The site on this DUF982 domain-containing protein posed a problem of mixed chemistry. Two helical stretches, one rich in acids and the other mixing charged and nonpolar side chains, flanked a largely polar loop. The binder, an antibody Fv, had to cover all of this without stranding charges or burying polar groups that had no partner.

Target sequence: MADKRFATPLYVADGPRMIREIACLEDAIDFLETLREPVNGTVHDTALKACYRAASGLLAIEHGRRAFESFAMMSRLLEDVPPQPWKIPQEAGAGGGAAA

Starting design: VH: QVQLQQSDAELVKPGASVKISCKASGYDFTIISLHWAKQKPEQGLEWIGYISPYRGTAKYNEKFKGKATLTADKSSSTAYMQLNSLTSEDSAVYFCKRFFPDHWGQGTTLTVSS VL: DIQMTQSPASLSVSVGETVTITCRASENINNYLAWYQQKQGKSPQLLVYAASQLEDGVPSRFSGSGSGTQYSLKINSLQSEDFGSYYCQHSYSNPYTFGGGTRLEIK

The structures and effects here are computational: a prediction, not an assay, decided each outcome. Binder residues carry H: for the heavy chain or L: for the light chain, and unprefixed residues belong to the target. Numbering runs sequentially along each chain. Each mutant was built on, and compared with, the best design up to that point, called the working design.

In the starting model, the heavy chain met the acidic helix at Glu26, Asp30 and Glu33, and set H:Phe100 against Asp45, Leu48, Lys49 and Tyr52 on the other helix. The light chain lay along the loop around Pro38 to Asn40 and continued onto that second helix.

L:Asn94Phe came first, and it made no real difference to predicted binding. The asparagine, in CDR-L3, had no stable contact with the target, whereas the phenylalanine rested against Arg36 in the loop. An aromatic ring can pair well with an arginine side chain, but this contact brought no evident gain, and the starting sequence remained the working design.

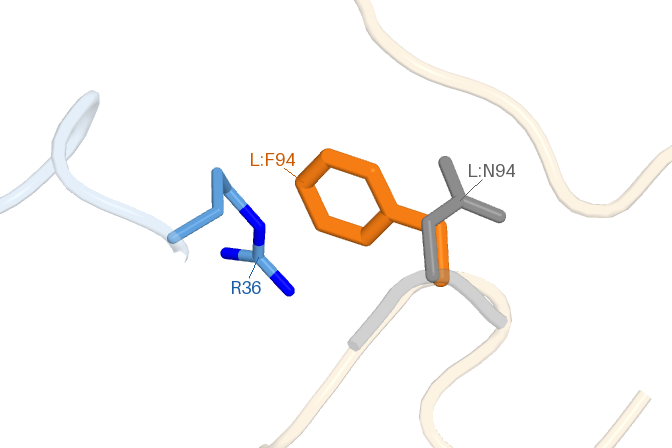
L:Asn94Phe beside Arg36, with the old side chain in gray, the new one in orange and target residues in blue. Dashes in these pictures mark polar contacts in a single prediction; the text follows the consensus of the predictions, so the two can differ.

The mutant with L:Asn30Arg and L:Tyr92Phe showed far poorer predicted binding. In CDR-L1, L:Asn30 had hydrogen bonded to Asn40 and to the backbone of Val39 and Gly41, while L:Tyr92 in CDR-L3 had leaned on Pro38. The mutant could not be placed reliably on the target, so its contacts were unknown. A long arginine may have fitted badly where a short amide had gripped the loop, but the loss of the tyrosine hydroxyl could also have mattered. Neither change was kept.

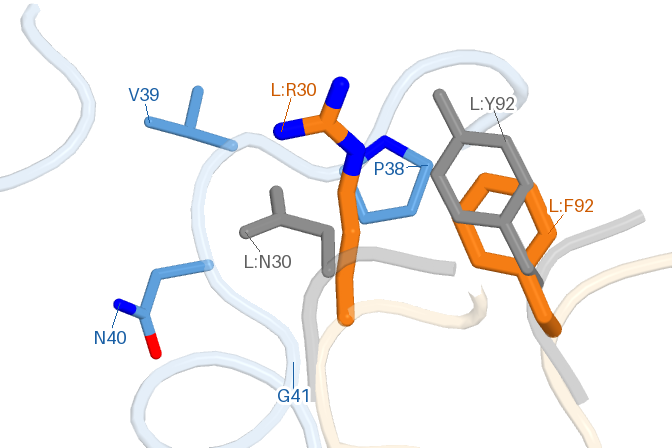
L:Asn30Arg and L:Tyr92Phe, shown with Pro38, Val39, Asn40 and Gly41.

The substitution set H:Tyr54Arg, L:Asn94Phe and L:Tyr96Arg outperformed the working design in the prediction. The tyrosine at H:54, in CDR-H2, had lain against Glu26 and Asp30. Arginine kept the contact with Glu26 and formed salt bridges to Asp27 and Asp30, and its neighbor H:Arg55 picked up a salt bridge to Glu33. L:Phe94 only grazed Glu33, and L:96, in CDR-L3, had no lasting contact as either residue. Positive charge against the acidic helix was the likeliest explanation, especially as L:Asn94Phe had been neutral alone, although the arginines were not tested separately. All three changes entered the working design.

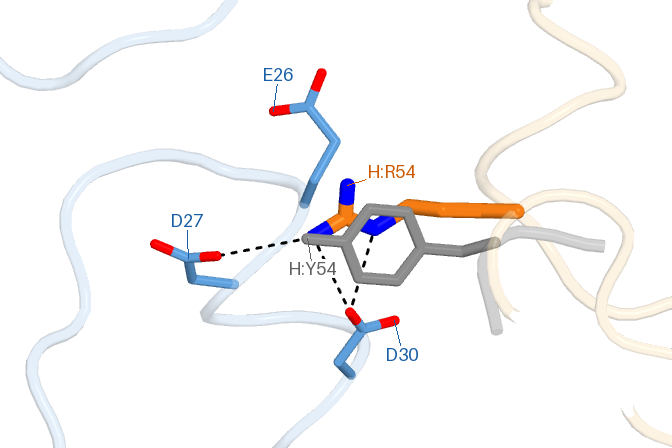
H:Tyr54Arg, shown with Glu26, Asp27 and Asp30.

Taken alone, L:Gln53Leu gave a mutant predicted to bind more tightly than the working design. This CDR-L2 position sat at the rim, where glutamine had brushed Thr42 and leucine brushed both Thr42 and Thr46. Leucine may have suited the threonine methyl groups better than an amide did. These contacts were faint, however, and H:Arg98 lost a hydrogen bond to Ser56, so the gain was not fully explained. The leucine was carried forward.

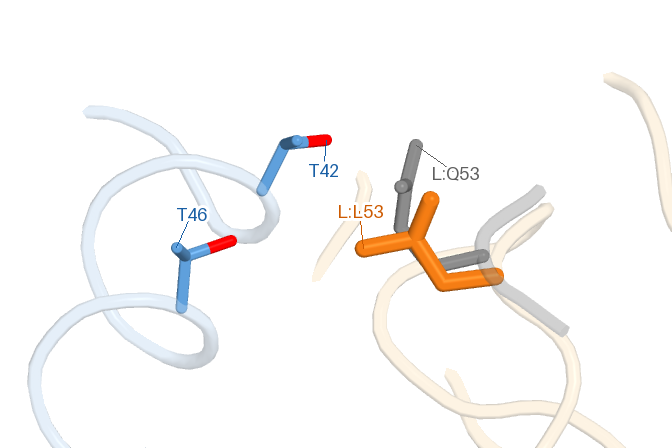
L:Gln53Leu, shown with Thr42 and Thr46.

With H:Ile31Leu and L:Tyr32Asn, predicted affinity improved over the working design. In CDR-H1, the isoleucine had touched Lys4, Glu26 and Ala55, and leucine retained only Ala55. In CDR-L1, the tyrosine had spread across Pro38, Asn40, Gly41 and His44 and hydrogen bonded to the Val39 backbone. The smaller asparagine sat against Pro38 and bonded to its backbone instead.

The surroundings shifted too. L:Tyr92 gained packing and a backbone-to-backbone hydrogen bond with Glu37, and L:Phe94 settled on Arg36. The salt bridges from H:Asp28 to Lys4 and from H:Arg55 to Glu33 disappeared, as did the bond from L:Asn30 to the Val39 backbone. Removing the bulky ring perhaps let CDR-L3 approach the target loop more closely, but the credit could not be divided between the changes. Both joined the working design.

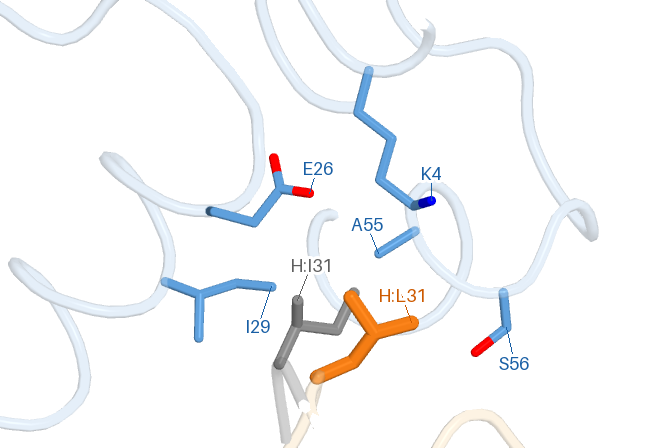
H:Ile31Leu, shown with Lys4, Glu26, Ile29, Ala55 and Ser56.

H:Phe99Asn in the binder was predicted to be on par with the working design. This CDR-H3 residue only skimmed Tyr52, whether as phenylalanine or as asparagine. Since a large ring and a small amide served about equally, the position appeared to contribute little to the interface. The phenylalanine stayed.

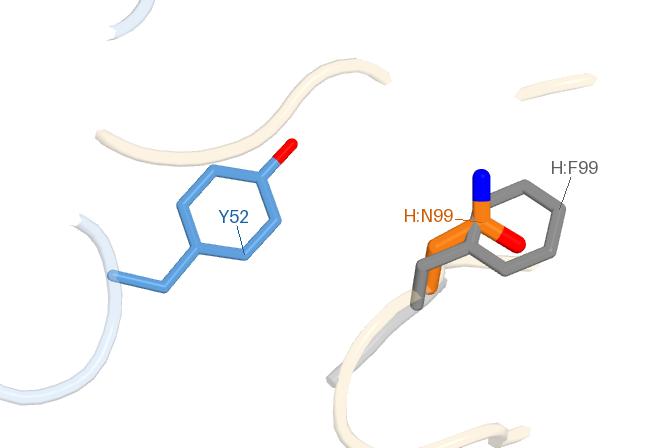
H:Phe99Asn, shown with Tyr52.

Next was L:Tyr92Lys, which hurt predicted binding. Lysine preserved the backbone hydrogen bond and the packing with Glu37, but lost the tyrosine's contact with Pro38 and formed no salt bridge with the glutamate. L:Asn32 also stopped packing against Pro38 and L:Phe94 left Arg36, while H:Leu31 gained a contact with Glu26. Aromatic rings stack well on proline, and a flexible lysine was probably a poor substitute for that flat surface. The tyrosine was retained.

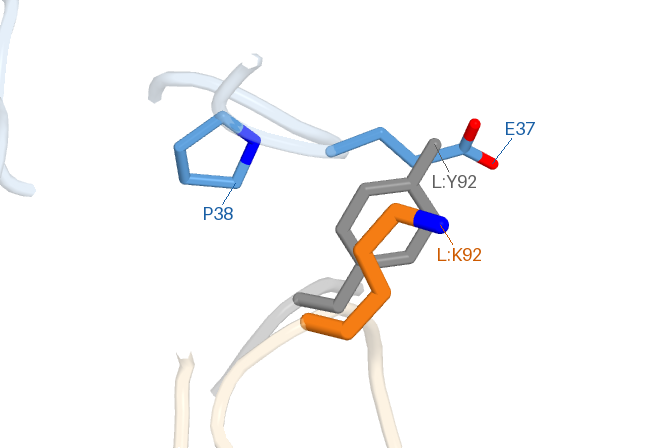
L:Tyr92Lys, shown with Glu37 and Pro38.

The L:Tyr49Leu mutant showed essentially unchanged binding in the model. The tyrosine, a framework residue just before CDR-L2, had packed against Asp45 and hydrogen bonded to Lys49. Leucine kept the packing and gave up the bond. Meanwhile H:Leu31 and H:Arg98 gained contacts with Tyr52, and H:Phe99 with Leu48. The bond to Lys49 therefore seemed dispensable, or was offset by these gains. The change was not adopted.

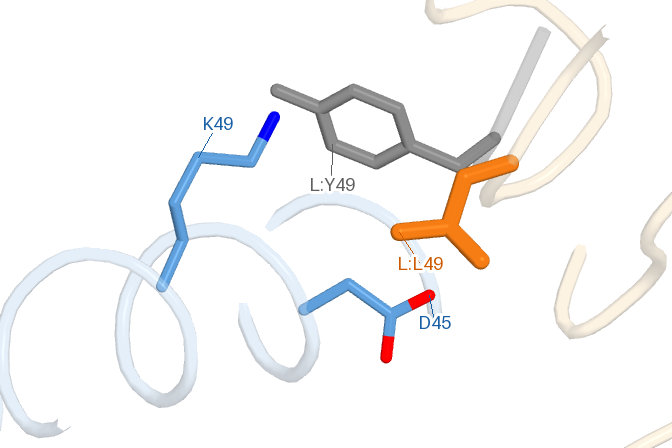
L:Tyr49Leu, shown with Asp45 and Lys49.

The substitution H:Lys59Trp underperformed the working design in predicted binding. The CDR-H2 lysine had sat close to Arg36, a like charge, and tryptophan replaced that apparent repulsion with packing. Farther along the loop, however, L:Asn32 lost its hold on Pro38 and bonded to the Val39 backbone, while L:Asn30 exchanged its packing on Val39 for packing and a hydrogen bond with Asn40. The large indole may have disturbed the fit of the whole loop, costing more than it gained locally. The lysine remained.

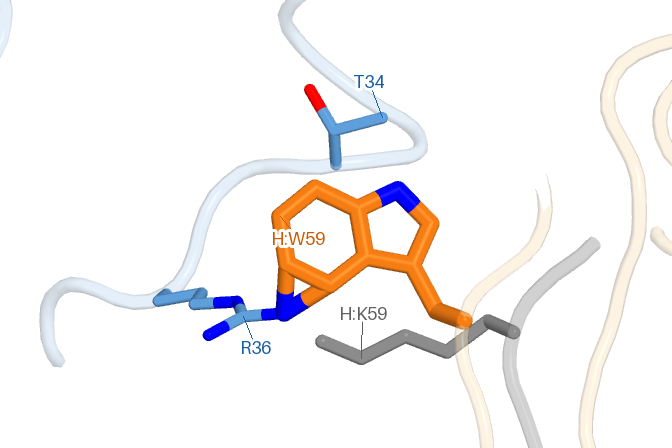
H:Lys59Trp, shown with Thr34 and Arg36.

On its own, L:Ser91Asn was expected to bind about as tightly as the working design. The CDR-L3 serine had made glancing contact with Pro38, and the asparagine made equally light contact with Asp45. H:Arg54 added a hydrogen bond to the Glu26 backbone and H:Phe99 reached Leu48, with no net benefit. Neither small polar residue seemed to engage the target enough to matter, and serine was kept.

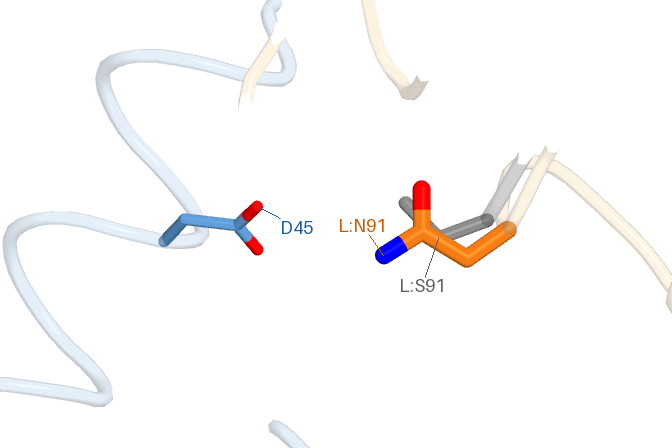
L:Ser91Asn, shown with Asp45.

With L:Tyr49Glu and L:Leu53His, predicted affinity fell far below that of the working design. The glutamate made a salt bridge to Lys49 in place of the tyrosine's hydrogen bond, but it also pressed its negative charge against Asp45. The histidine traded the leucine's light contacts with Thr42 and Thr46 for light ones with Asp45 and Lys49. H:Phe100 lost Asp45, although H:Phe99 gained Glu33 and Leu48 and H:Pro101 gained Tyr52. Because neutral leucine had been tolerated at L:49, charge repulsion was a more plausible cause than loss of the ring. Giving up the favorable L:Leu53 may have added to the damage. Both changes were discarded.

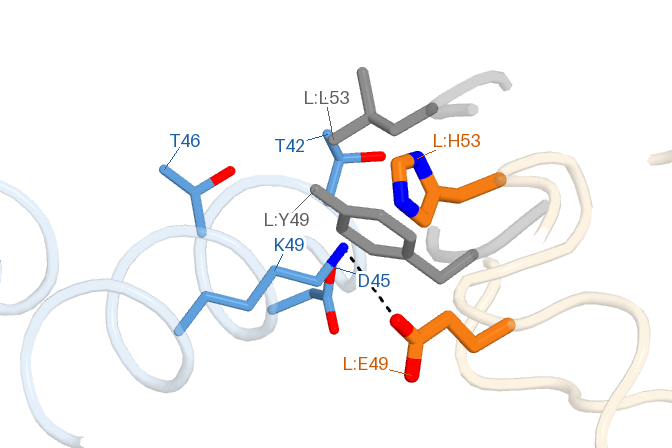
L:Tyr49Glu and L:Leu53His, shown with Thr42, Asp45, Thr46 and Lys49.

L:Ala50Val with L:Asp56Tyr made what was likely a poorer binder than the working design, according to the model. In CDR-L2, the alanine had fitted against Thr42 and Asp45, and valine shifted to Gly41 and Asp45. The aspartate had been marginally in touch with Lys49, and tyrosine found no consistent partner. H:Phe100 lost Asp45 and L:Asn32 lost its bond to the Pro38 backbone, despite new heavy-chain contacts with Tyr52 and Glu33. The branched valine may have crowded a tight spot, or the removal of an acid near Lys49 may have been costly. Neither was carried forward.

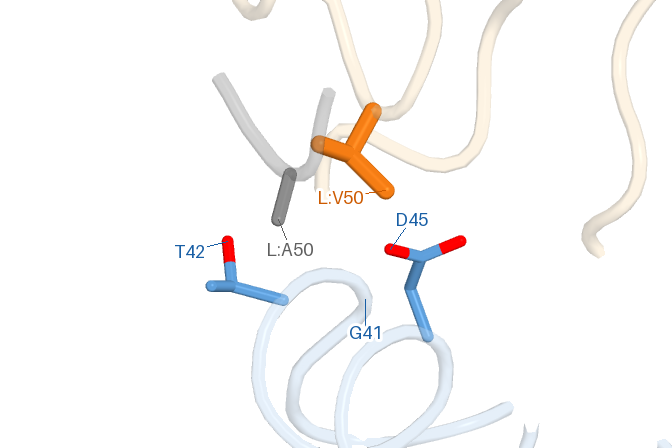
L:Ala50Val, shown with Gly41, Thr42 and Asp45.

Then came H:Ser33His, which left predicted binding about where it was. The CDR-H1 serine had hydrogen bonded to Glu33 through both side chain and backbone. Histidine kept the backbone bond and replaced the other with packing. Elsewhere, H:Arg54 bonded to the Glu26 backbone and L:Glu55 formed a salt bridge with Lys49. The hydroxyl thus appeared replaceable while the backbone bond held, and the working design stood.

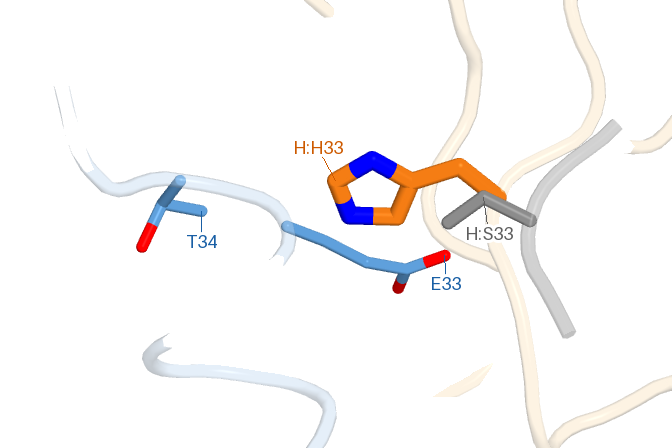
H:Ser33His, shown with Glu33 and Thr34.

The mutant with H:Arg54Lys and L:Asn32Ile showed much weaker predicted binding. The arginine had lain against Glu26 and paired with Asp30, and the asparagine had packed and hydrogen bonded at Pro38. No trustworthy arrangement of the complex emerged for the mutant. Lysine keeps the charge but lacks arginine's broad hydrogen-bonding head, and an isoleucine side chain cannot bond to a backbone at all. Either loss could have been responsible, and both changes were dropped.

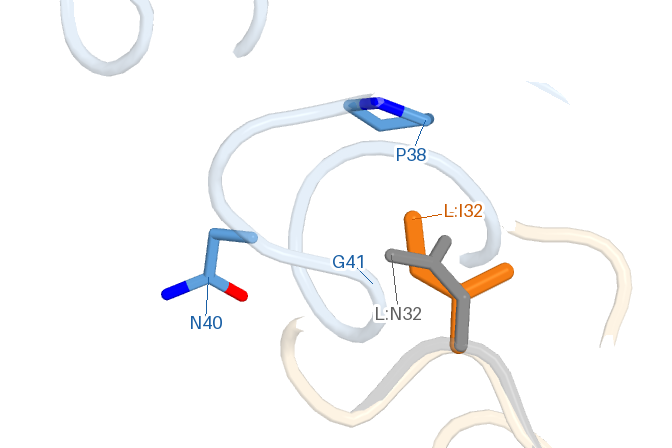
L:Asn32Ile laid onto the earlier design's pose, shown with Pro38, Asn40 and Gly41.

The substitution H:Leu31Phe roughly matched the working design in the prediction. Leucine had touched only Ala55, while phenylalanine also reached Lys4 and Glu26, as the original isoleucine had. L:Leu53 sat more firmly on Thr42 as well. The wider contact earned nothing, suggesting that a hydrophobic residue at Ala55 was sufficient here. Leucine stayed in place.

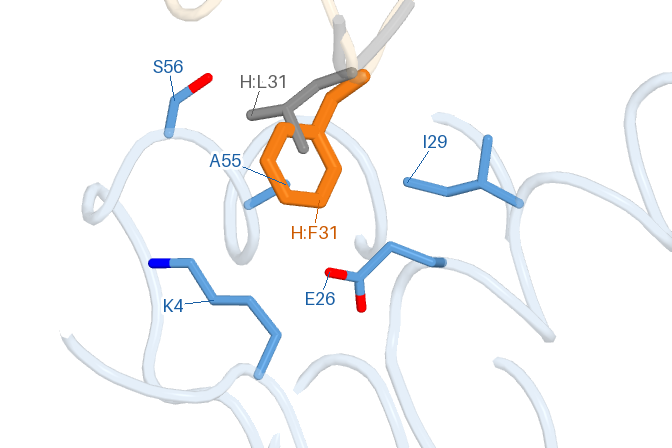
H:Leu31Phe, shown with Lys4, Glu26, Ile29, Ala55 and Ser56.

Taken together, H:Tyr50Leu and L:Ala50Thr were predicted to bind far less tightly than the working design. The CDR-H2 tyrosine had lightly touched Glu33 and Thr34, and leucine made no regular contact. Threonine kept the alanine's contacts with Thr42 and Asp45 and added Gly41. L:Tyr49 lost its packing on Asp45, while H:Arg54 gained a bond to the Glu26 backbone. As with valine, a branched residue at L:50 coincided with a nearby aromatic leaving Asp45, which pointed to crowding. Neither was tested alone, however, and these modest contact changes did not account for so large a drop. The working design was left as it was.

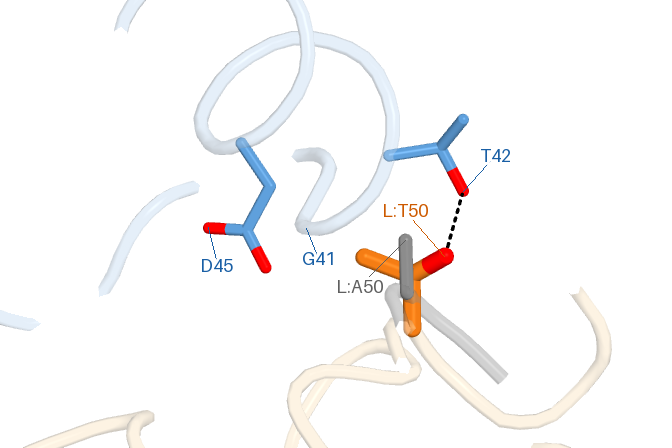
L:Ala50Thr, shown with Gly41, Thr42 and Asp45.

The best design overall carried H:Ile31Leu, H:Tyr54Arg, L:Tyr32Asn, L:Gln53Leu, L:Asn94Phe and L:Tyr96Arg. It was predicted to bind far better than the starting design, and its interface was modelled with confidence.

Final design: VH: QVQLQQSDAELVKPGASVKISCKASGYDFTLISLHWAKQKPEQGLEWIGYISPRRGTAKYNEKFKGKATLTADKSSSTAYMQLNSLTSEDSAVYFCKRFFPDHWGQGTTLTVSS VL: DIQMTQSPASLSVSVGETVTITCRASENINNNLAWYQQKQGKSPQLLVYAASLLEDGVPSRFSGSGSGTQYSLKINSLQSEDFGSYYCQHSYSFPRTFGGGTRLEIK

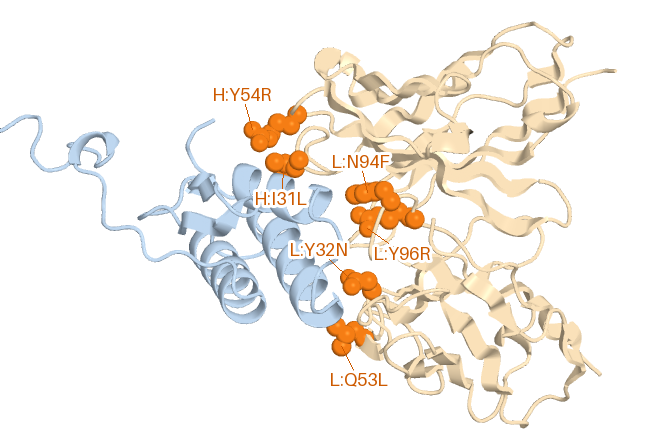
The whole final complex, with the target in pale blue, the binder in pale orange and the side chains that differ from the start as orange spheres.

The predictions favored a binder that held both helices and followed the loop between them closely. On the acidic helix, this meant arginine at H:54 against Glu26 and Asp30, and a backbone hydrogen bond from H:33 to Glu33. On the other helix, the best design used hydrophobic residues: H:Leu31 at Ala55, H:Ile32 at Tyr52 and H:Phe100 across Asp45, Leu48, Lys49 and Tyr52, though the last two were never varied. The light chain did well there with an uncharged packing residue at L:49, a small alanine at L:50 and leucine at L:53. Along the loop, the favored combination was short amides at L:30 and L:32 bonding to the target backbone, tyrosine at L:92 over Glu37 and Pro38, and phenylalanine at L:94 beside Arg36, which gave no gain by itself.

The predictions argued against lysine at L:92 and tryptophan at H:59. On the weaker evidence of paired changes, they also disfavored an acid next to Asp45, branched residues at L:50, and replacing H:Arg54 or the loop-binding asparagines. H:31, H:33, H:99 and L:91 accepted the alternatives tried in isolation without improving. Extra contacts alone were a poor guide, and the modelled gains appeared to depend more on matching charge and preserving the fit around Pro38 and Asp45.